Researcher: The starting design is an 84-residue minibinder against cytochrome c-554 from Cereibacter.

Target sequence: MRPIPALALTFSLVAMPALAQDARQIERMIEGRHGLMTLMAHELGKLGGMAKEETPYDAEVAGKAASNLSALASVISPELFPKGSAVGEAEDSEALPAIWEKPDDFAQKISGMEEAAAKMQAAAGTDLASLQGAMRDLGAACGSCHETYRQKD

Starting binder sequence: SFYDAVEEVVEAKDYTDEAIEELKKEQRKLDVSNEEMKEVEEYLDEKIKNAEDPEEKKEIKRVLINLFVAMARHLLLEWAGLDQ

Structure prediction before any mutation:
Amino acid sequence: MRPIPALALTFSLVAMPALAQDARQIERMIEGRHGLMTLMAHELGKLGGMAKEETPYDAEVAGKAASNLSALASVISPELFPKGSAVGEAEDSEALPAIWEKPDDFAQKISGMEEAAAKMQAAAGTDLASLQGAMRDLGAACGSCHETYRQKD
Amino acid sequence: SFYDAVEEVVEAKDYTDEAIEELKKEQRKLDVSNEEMKEVEEYLDEKIKNAEDPEEKKEIKRVLINLFVAMARHLLLEWAGLDQ
């Protein structure tokens, strides 16, 4: 009976695409979270320039940058950190295994980032002093997550 | 320590852009923890509160803001893989 070789080839072809698709999904999530953080840093740069008084305060520009930052922060989720995307498991990852060991704490740190971004959104378009105050909370939220869940150099 | 570096700037009243840039370089070099930044924040807040000269109060606030903006930006860029 000779259908077994064809069936074996069929099973191998199906298995190979499924495994490649899993690795591709992990790669996409790592790239996605890097891009997300880059865009957040871009919006933070506008707010930071005003906070440091290196660029003139502009309530409309600050409000829009904070709105964008808040929207970007709301996209941060555990699905951007799939299993297999830790440092040493995937290329170009600095994510620590603690993410998967302490999922509730990681979720709380994400919520802290979202809350700090929302405070910035509420404050940035009001006046410079409000923007500056919210920047302190935002810095602390970034540090809190980074310190526990990102590999330090 | 980074706290000591910040304290030195404030006690010398050396609020130049160059001094602040050196603090930011030290902040990145030492990979300053969130806990040490909290201590620095409390120190600077106390100095702001107790400063009698409005201009010095303004300069200490400028130091504080520069350090927190630098921390937030550095951490996001590190996570993005762009600050290596």

How does the binder sit?

Modeller: All the structures and binding effects here are computed predictions, with no laboratory measurement behind them. The binder's fourth helix supplies most of the interface, laying Val69, Leu75, Leu76 and Trp79 against a largely helical target surface. From its third helix, Glu41 and Asp45 form salt bridges with target Arg136. This design is our first baseline.

Researcher: Binder Leu30, in the second helix, has no steady contact with the target. Characterise the binding outcome of Leu30→Val.

Modeller: Greatly impaired binding is predicted. The mutant cannot be placed on the target with confidence, so contacts offer no explanation. Valine is shorter and less suited to helices, and may unsettle the binder's own fold. Leu30 stays.

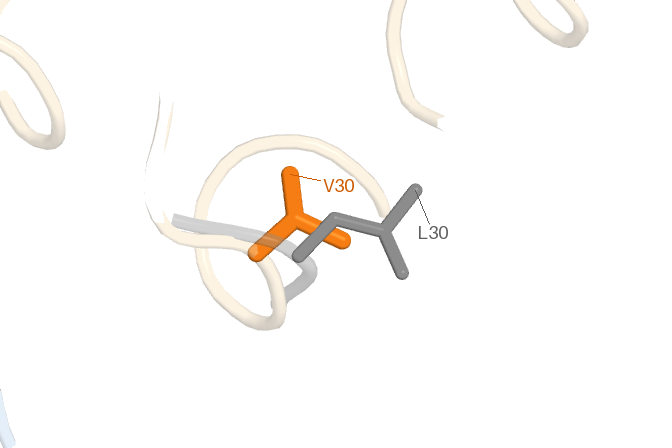
Leu30→Val laid onto the baseline pose, with the old side chain gray and the new one orange; target residues, blue in close-ups, are too distant to appear here. Only one of the repeated predictions is pictured each time, with dashes for its possible hydrogen bonds; the text counts only contacts that most of the models share.

Researcher: Leu64, in the binder's fourth helix, rests against target Arg136. Is Leu64→Met an upgrade?

Modeller: No, more of a sidegrade in the prediction. Methionine meets the same arginine, and one flexible, nonpolar chain probably substitutes for the other. The baseline keeps leucine.

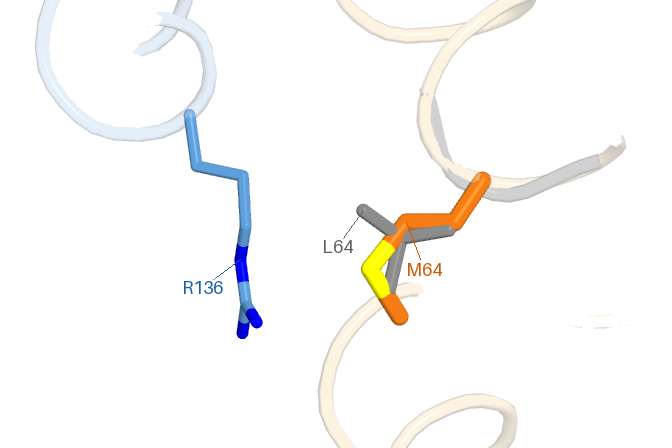
Leu64→Met beside target Arg136.

Researcher: At that same contact with Arg136, is binding worse or better with Leu64→Tyr?

Modeller: Far worse, as modelled. Tyrosine touches the arginine and hydrogen-bonds to it, but binder Ala72 loses target Leu44, while binder Asn34 gains packing against target Glu147. The rigid ring may shift the binder in a way leucine and methionine do not. The edit is dropped.

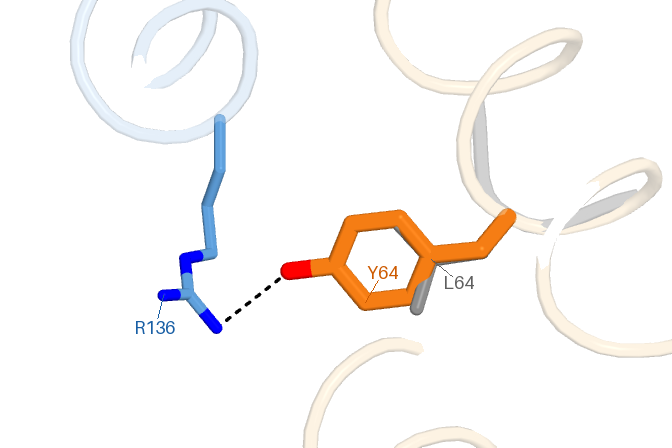
Leu64→Tyr beside target Arg136.

Researcher: Binder Asn66, also in the fourth helix, touches target Lys52. Is binding impaired by Asn66→Trp?

Modeller: Yes, predicted binding is impaired. Tryptophan keeps Lys52 and reaches Glu54 in a target loop. Covering charged residues with a large ring may cost more in lost hydration than it returns in packing. Asn66 remains.

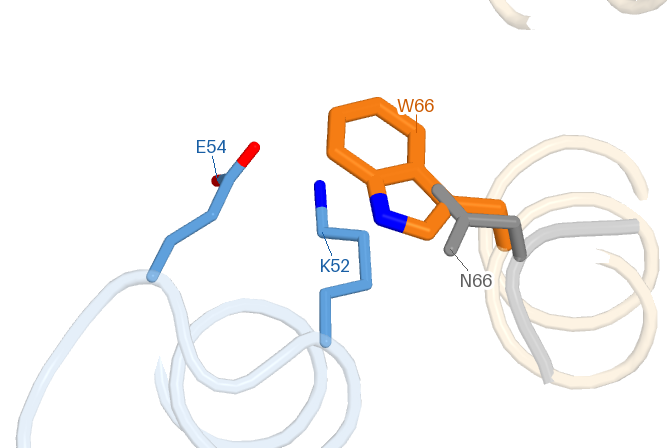
Asn66→Trp with target Lys52 and Glu54.

Researcher: Further along that helix, Met71 lies over target Gly139. Is Met71→Tyr harmful or helpful to the complex?

Modeller: Helpful, by a large predicted margin. Tyrosine covers both Gly139 and Gly143, a turn apart on a target helix. Glycines leave the backbone exposed, which plausibly gives a flat ring a good resting place. This mutant becomes the baseline.

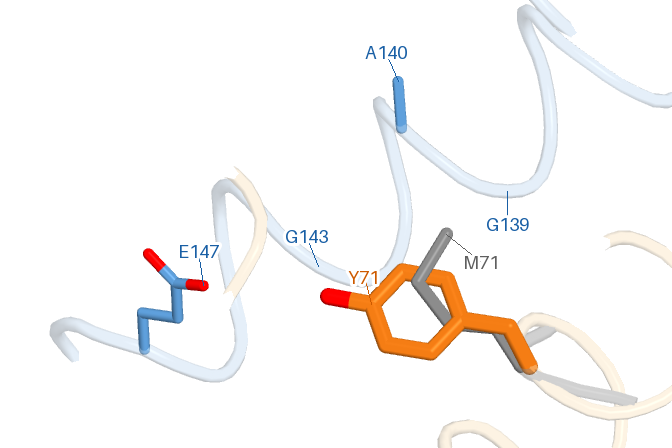
Met71→Tyr with target Gly139, Ala140, Gly143 and Glu147.

Researcher: Binder Asp45 makes one of the third helix's salt bridges to target Arg136. Characterise the outcome of Asp45→Leu.

Modeller: Impaired binding is expected. Leucine only grazes the arginine, and binder Ala80 loses target Thr38. Removing the charge pair is the likely cost, and Asp45 is retained.

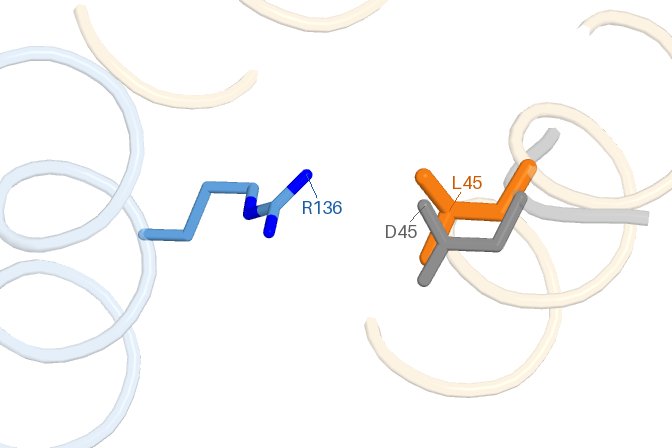
Asp45→Leu near target Arg136.

Researcher: Leu76, in the binder's fourth helix, nestles among target Met40, Ala41, Leu44 and Cys142. Is Leu76→Phe an upgrade?

Modeller: No, a predicted downgrade. Phenylalanine keeps those neighbours and adds target Met37 and Met113, but touching more need not mean fitting better. This hydrophobic pocket seems to prefer the size and shape of leucine, which stays.

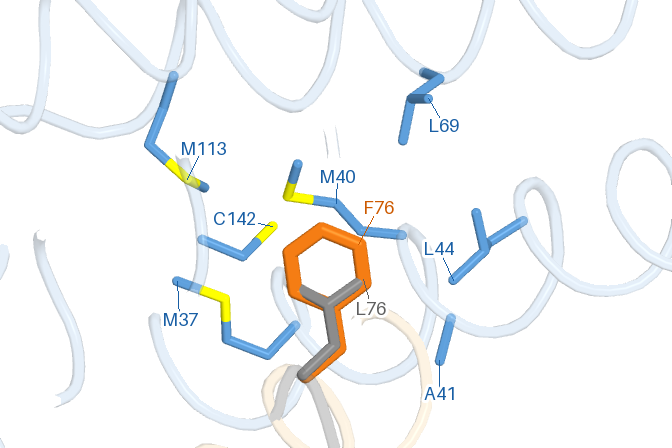
Leu76→Phe among target Met37, Met40, Ala41, Leu44, Leu69, Met113 and Cys142.

Researcher: In the current baseline, Ile65 on that helix contacts target Ala51, Gln132 and Met135. Is binding worse or better with Ile65→Glu?

Modeller: Neither; computed binding is about unchanged. Glutamate touches target Ala51, Lys52 and Gln132 and forms a salt bridge with Arg136, while binder Lys61 gains a hydrogen bond to Gln132. Against that, the Met135 contact goes, binder Asp31 loses its salt bridge to target Lys152, and binder Tyr71 leaves Gly143. The gains and losses may cancel. Isoleucine is kept.

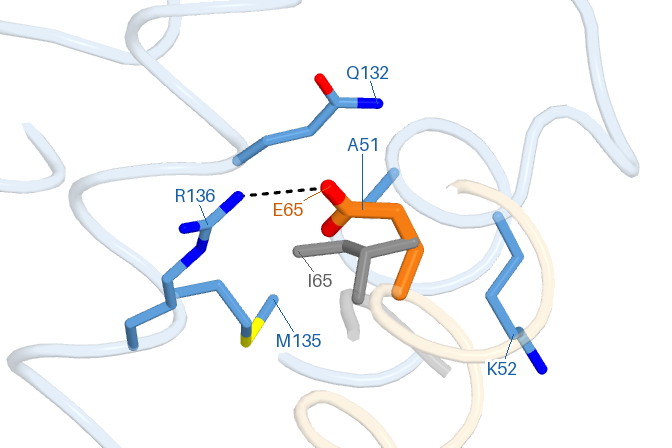
Ile65→Glu with target Ala51, Lys52, Gln132, Met135 and Arg136.

Researcher: Gln27, in the binder's second helix, makes no lasting target contact. Is binding impaired by Gln27→Met?

Modeller: Yes, impaired in the prediction. Methionine makes no lasting contact either, yet the Asp31 salt bridge to target Lys152 disappears, and binder Asn34 and Arg73 lose their packing against target Ala140 and Leu44, respectively. That suggests an indirect effect on how the binder's helices sit. Gln27 stays.

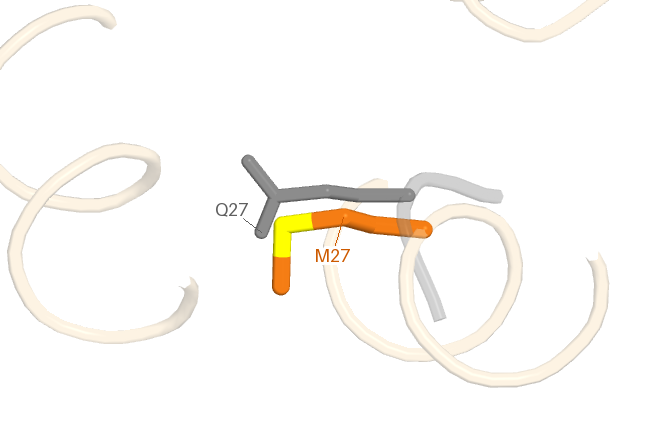
Gln27→Met, with no target residue near enough to draw.

Researcher: Leu82, in the binder's tail, just brushes target Thr38. Is Leu82→Glu harmful or helpful to the complex?

Modeller: Helpful, as modelled. Glutamate also only brushes Thr38, so direct contact does not explain it. A charged side chain may suit this seemingly exposed spot, and binder Asp83 no longer sits near the like charge of target Asp153, though that may be incidental. Glu82 joins Tyr71 in the baseline.

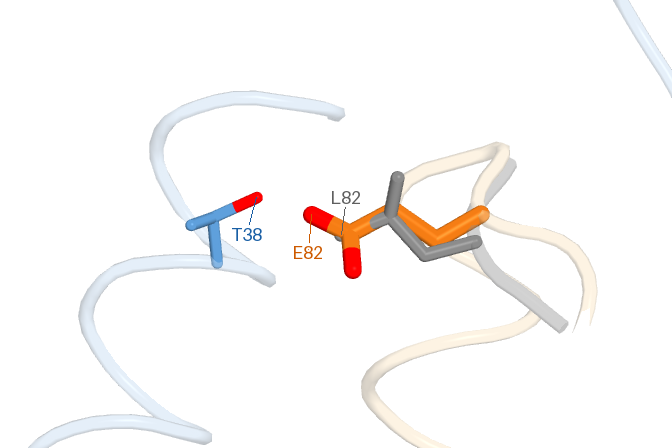
Leu82→Glu near target Thr38.

Researcher: Binder Asn34, in the third helix, now touches target Ala140, Gly143 and Glu147. It hydrogen-bonds to the backbone of Ala140 and, through its own backbone, to Glu147. Characterise the outcome of Asn34→Ser.

Modeller: Essentially unchanged binding is predicted. Serine gives up Ala140, keeps Gly143 and the backbone bond to Glu147, and adds a side-chain hydrogen bond to that glutamate. One polar link apparently replaces another. The baseline retains asparagine.

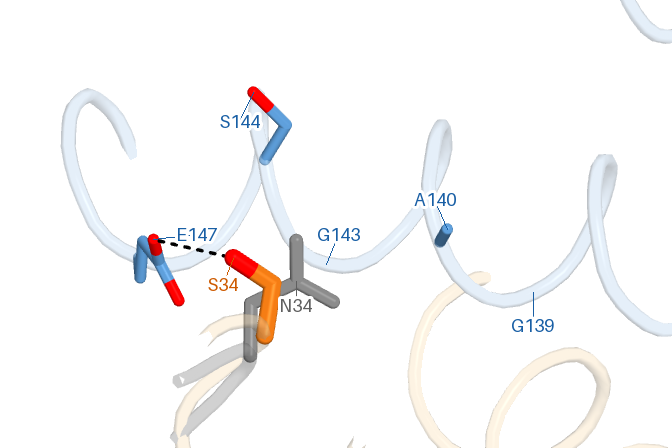
Asn34→Ser with target Gly139, Ala140, Gly143, Ser144 and Glu147.

Researcher: Ala80, at the end of the binder's fourth helix, sits against target Met37 and Thr38. Is Ala80→Asn an upgrade?

Modeller: No, it is modelled as a downgrade. Asparagine touches target His34 and hydrogen-bonds to its backbone and to Thr38, but leaves Met37, and binder Leu76 loses target Leu44. The new bonds may not repay the cost of taking an amide out of water. Alanine stays.

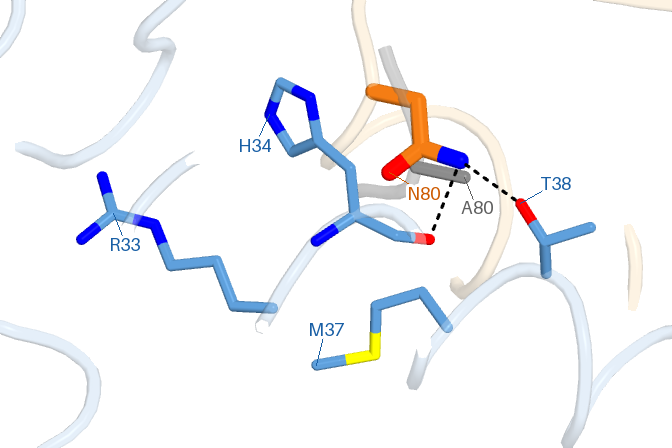
Ala80→Asn with target Arg33, His34, Met37 and Thr38.

Researcher: Binder Phe68, in the fourth helix, leans on target Arg136. Is binding worse or better with Phe68→Lys?

Modeller: Far worse, by prediction. Lysine lies against target Met135 and Arg136, and binder Leu64, Ile65 and Tyr71 lose contact with Arg136, Met135 and Gly143, respectively. A positive charge beside the arginine is the likely problem. The edit is not carried forward.

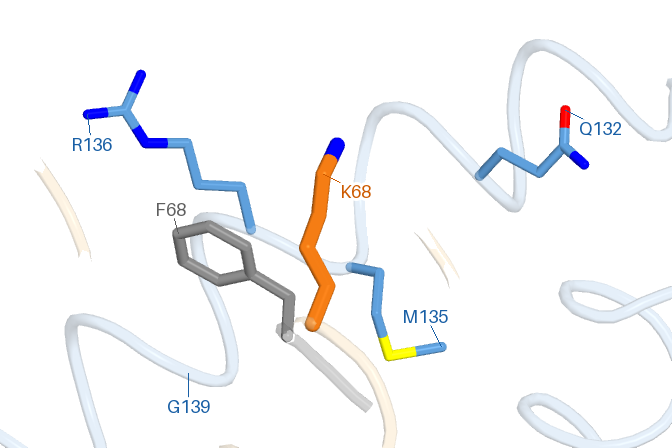
Phe68→Lys with target Gln132, Met135, Arg136 and Gly139.

Researcher: Starting again from phenylalanine against Arg136, is binding impaired by Phe68→Gln?

Modeller: Not at all; predicted binding is enhanced. Glutamine stays against the arginine, and binder Trp79 picks up target His146. Binder Leu64 and Tyr71 lose the same contacts as with lysine, so those losses alone cannot explain that mutant's result. A neutral, polar side chain may suit this charged neighbourhood better than a nonpolar ring or a positive charge. Gln68 enters the baseline.

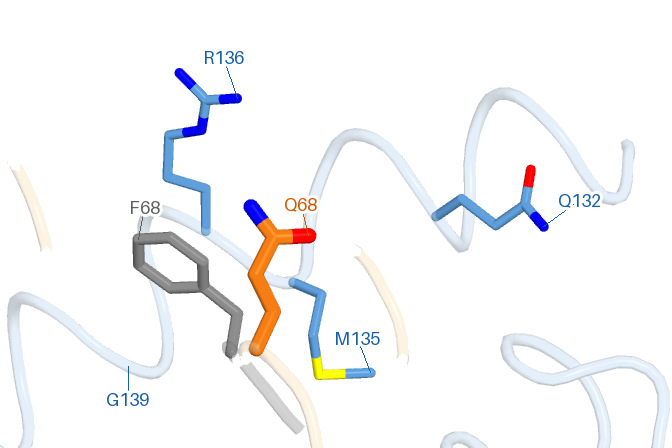
Phe68→Gln with target Gln132, Met135, Arg136 and Gly139.

Researcher: Binder Tyr71 now rests on target Gly139 alone. Is Tyr71→His harmful or helpful to the complex?

Modeller: Neither; it is computed to be roughly neutral. Histidine covers the same glycine, and binder Glu82 gains a hydrogen bond to target Thr38. A flat ring may therefore matter more here than tyrosine's hydroxyl or its earlier reach to Gly143. Tyrosine remains.

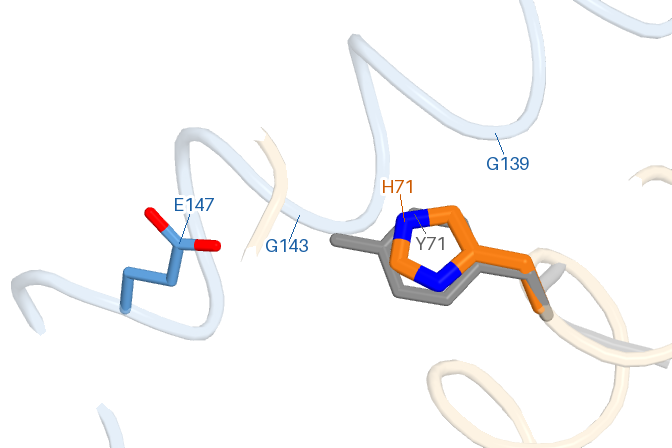
Tyr71→His with target Gly139, Gly143 and Glu147.

Researcher: Binder Ala80 still meets target Met37 and Thr38. Characterise the outcome of Ala80→Thr.

Modeller: Predicted binding is about unchanged. Threonine touches target His34 instead, and the backbone of binder Trp79 hydrogen-bonds to that histidine. Binder Leu76 loses target Leu44, as it does with asparagine, so the difference may lie in the more compact threonine being easier to accommodate. Ala80 is kept.

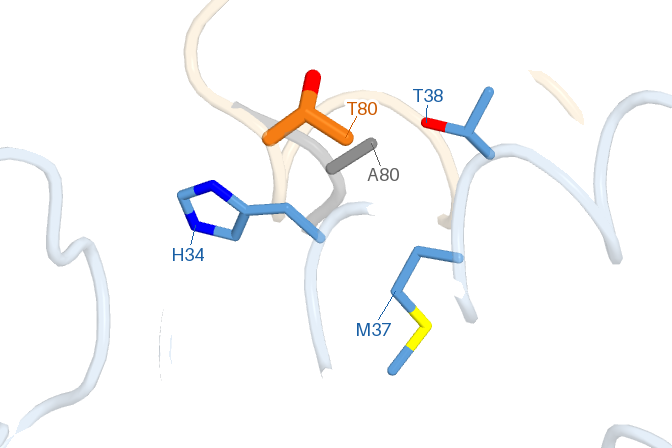
Ala80→Thr with target His34, Met37 and Thr38.

Researcher: Which design comes out best overall?

Modeller: The one carrying Met71→Tyr, Leu82→Glu and Phe68→Gln. It is predicted to bind far better than the start, with a confidently modelled interface.

Its sequence: SFYDAVEEVVEAKDYTDEAIEELKKEQRKLDVSNEEMKEVEEYLDEKIKNAEDPEEKKEIKRVLINLQVAYARHLLLEWAGEDQ

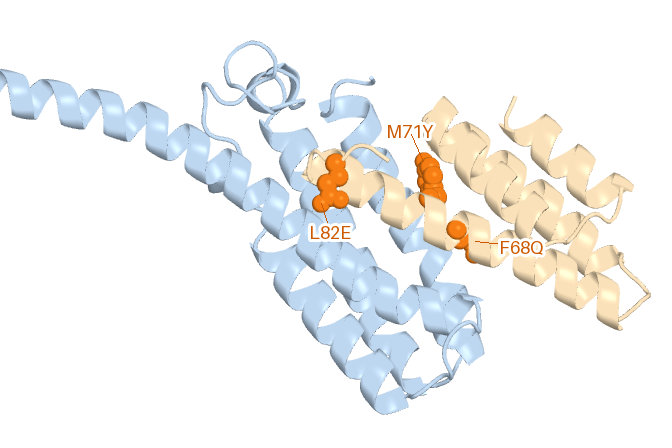
The whole final complex, with the target pale blue, the binder pale orange, and binder Gln68, Tyr71 and Glu82 as orange spheres.

Researcher: What does this target want from a binder?

Modeller: The predictions favor a hydrophobic face on the fourth helix. Binder Val69 lies against target Gly48, Lys52 and Met135, Leu75 against Cys142 and His146, and Trp79 in a broad site including Met37, Phe81 and Tyr149, though no mutant probes those three. Binder position 76 favors leucine over phenylalanine, 71 a flat ring over target Gly139, and 80 something compact, such as alanine or threonine.

Around target Arg136, they favor an acid at binder position 45 alongside Glu41, neutral glutamine at 68, and leucine or methionine at 64. Binder Glu78 supplies another salt bridge, to target Arg150. In the binder's tail, position 82 prefers glutamate to leucine, while 34 tolerates serine and 65 glutamate.

They argue against a positive charge at binder position 68, bulky rings at 64, 66 or 76, and asparagine at 80, even when these add contacts. Binder Gln27 and Leu30 are also worth keeping, since edits can weaken predicted binding from positions that make no steady contact with the target.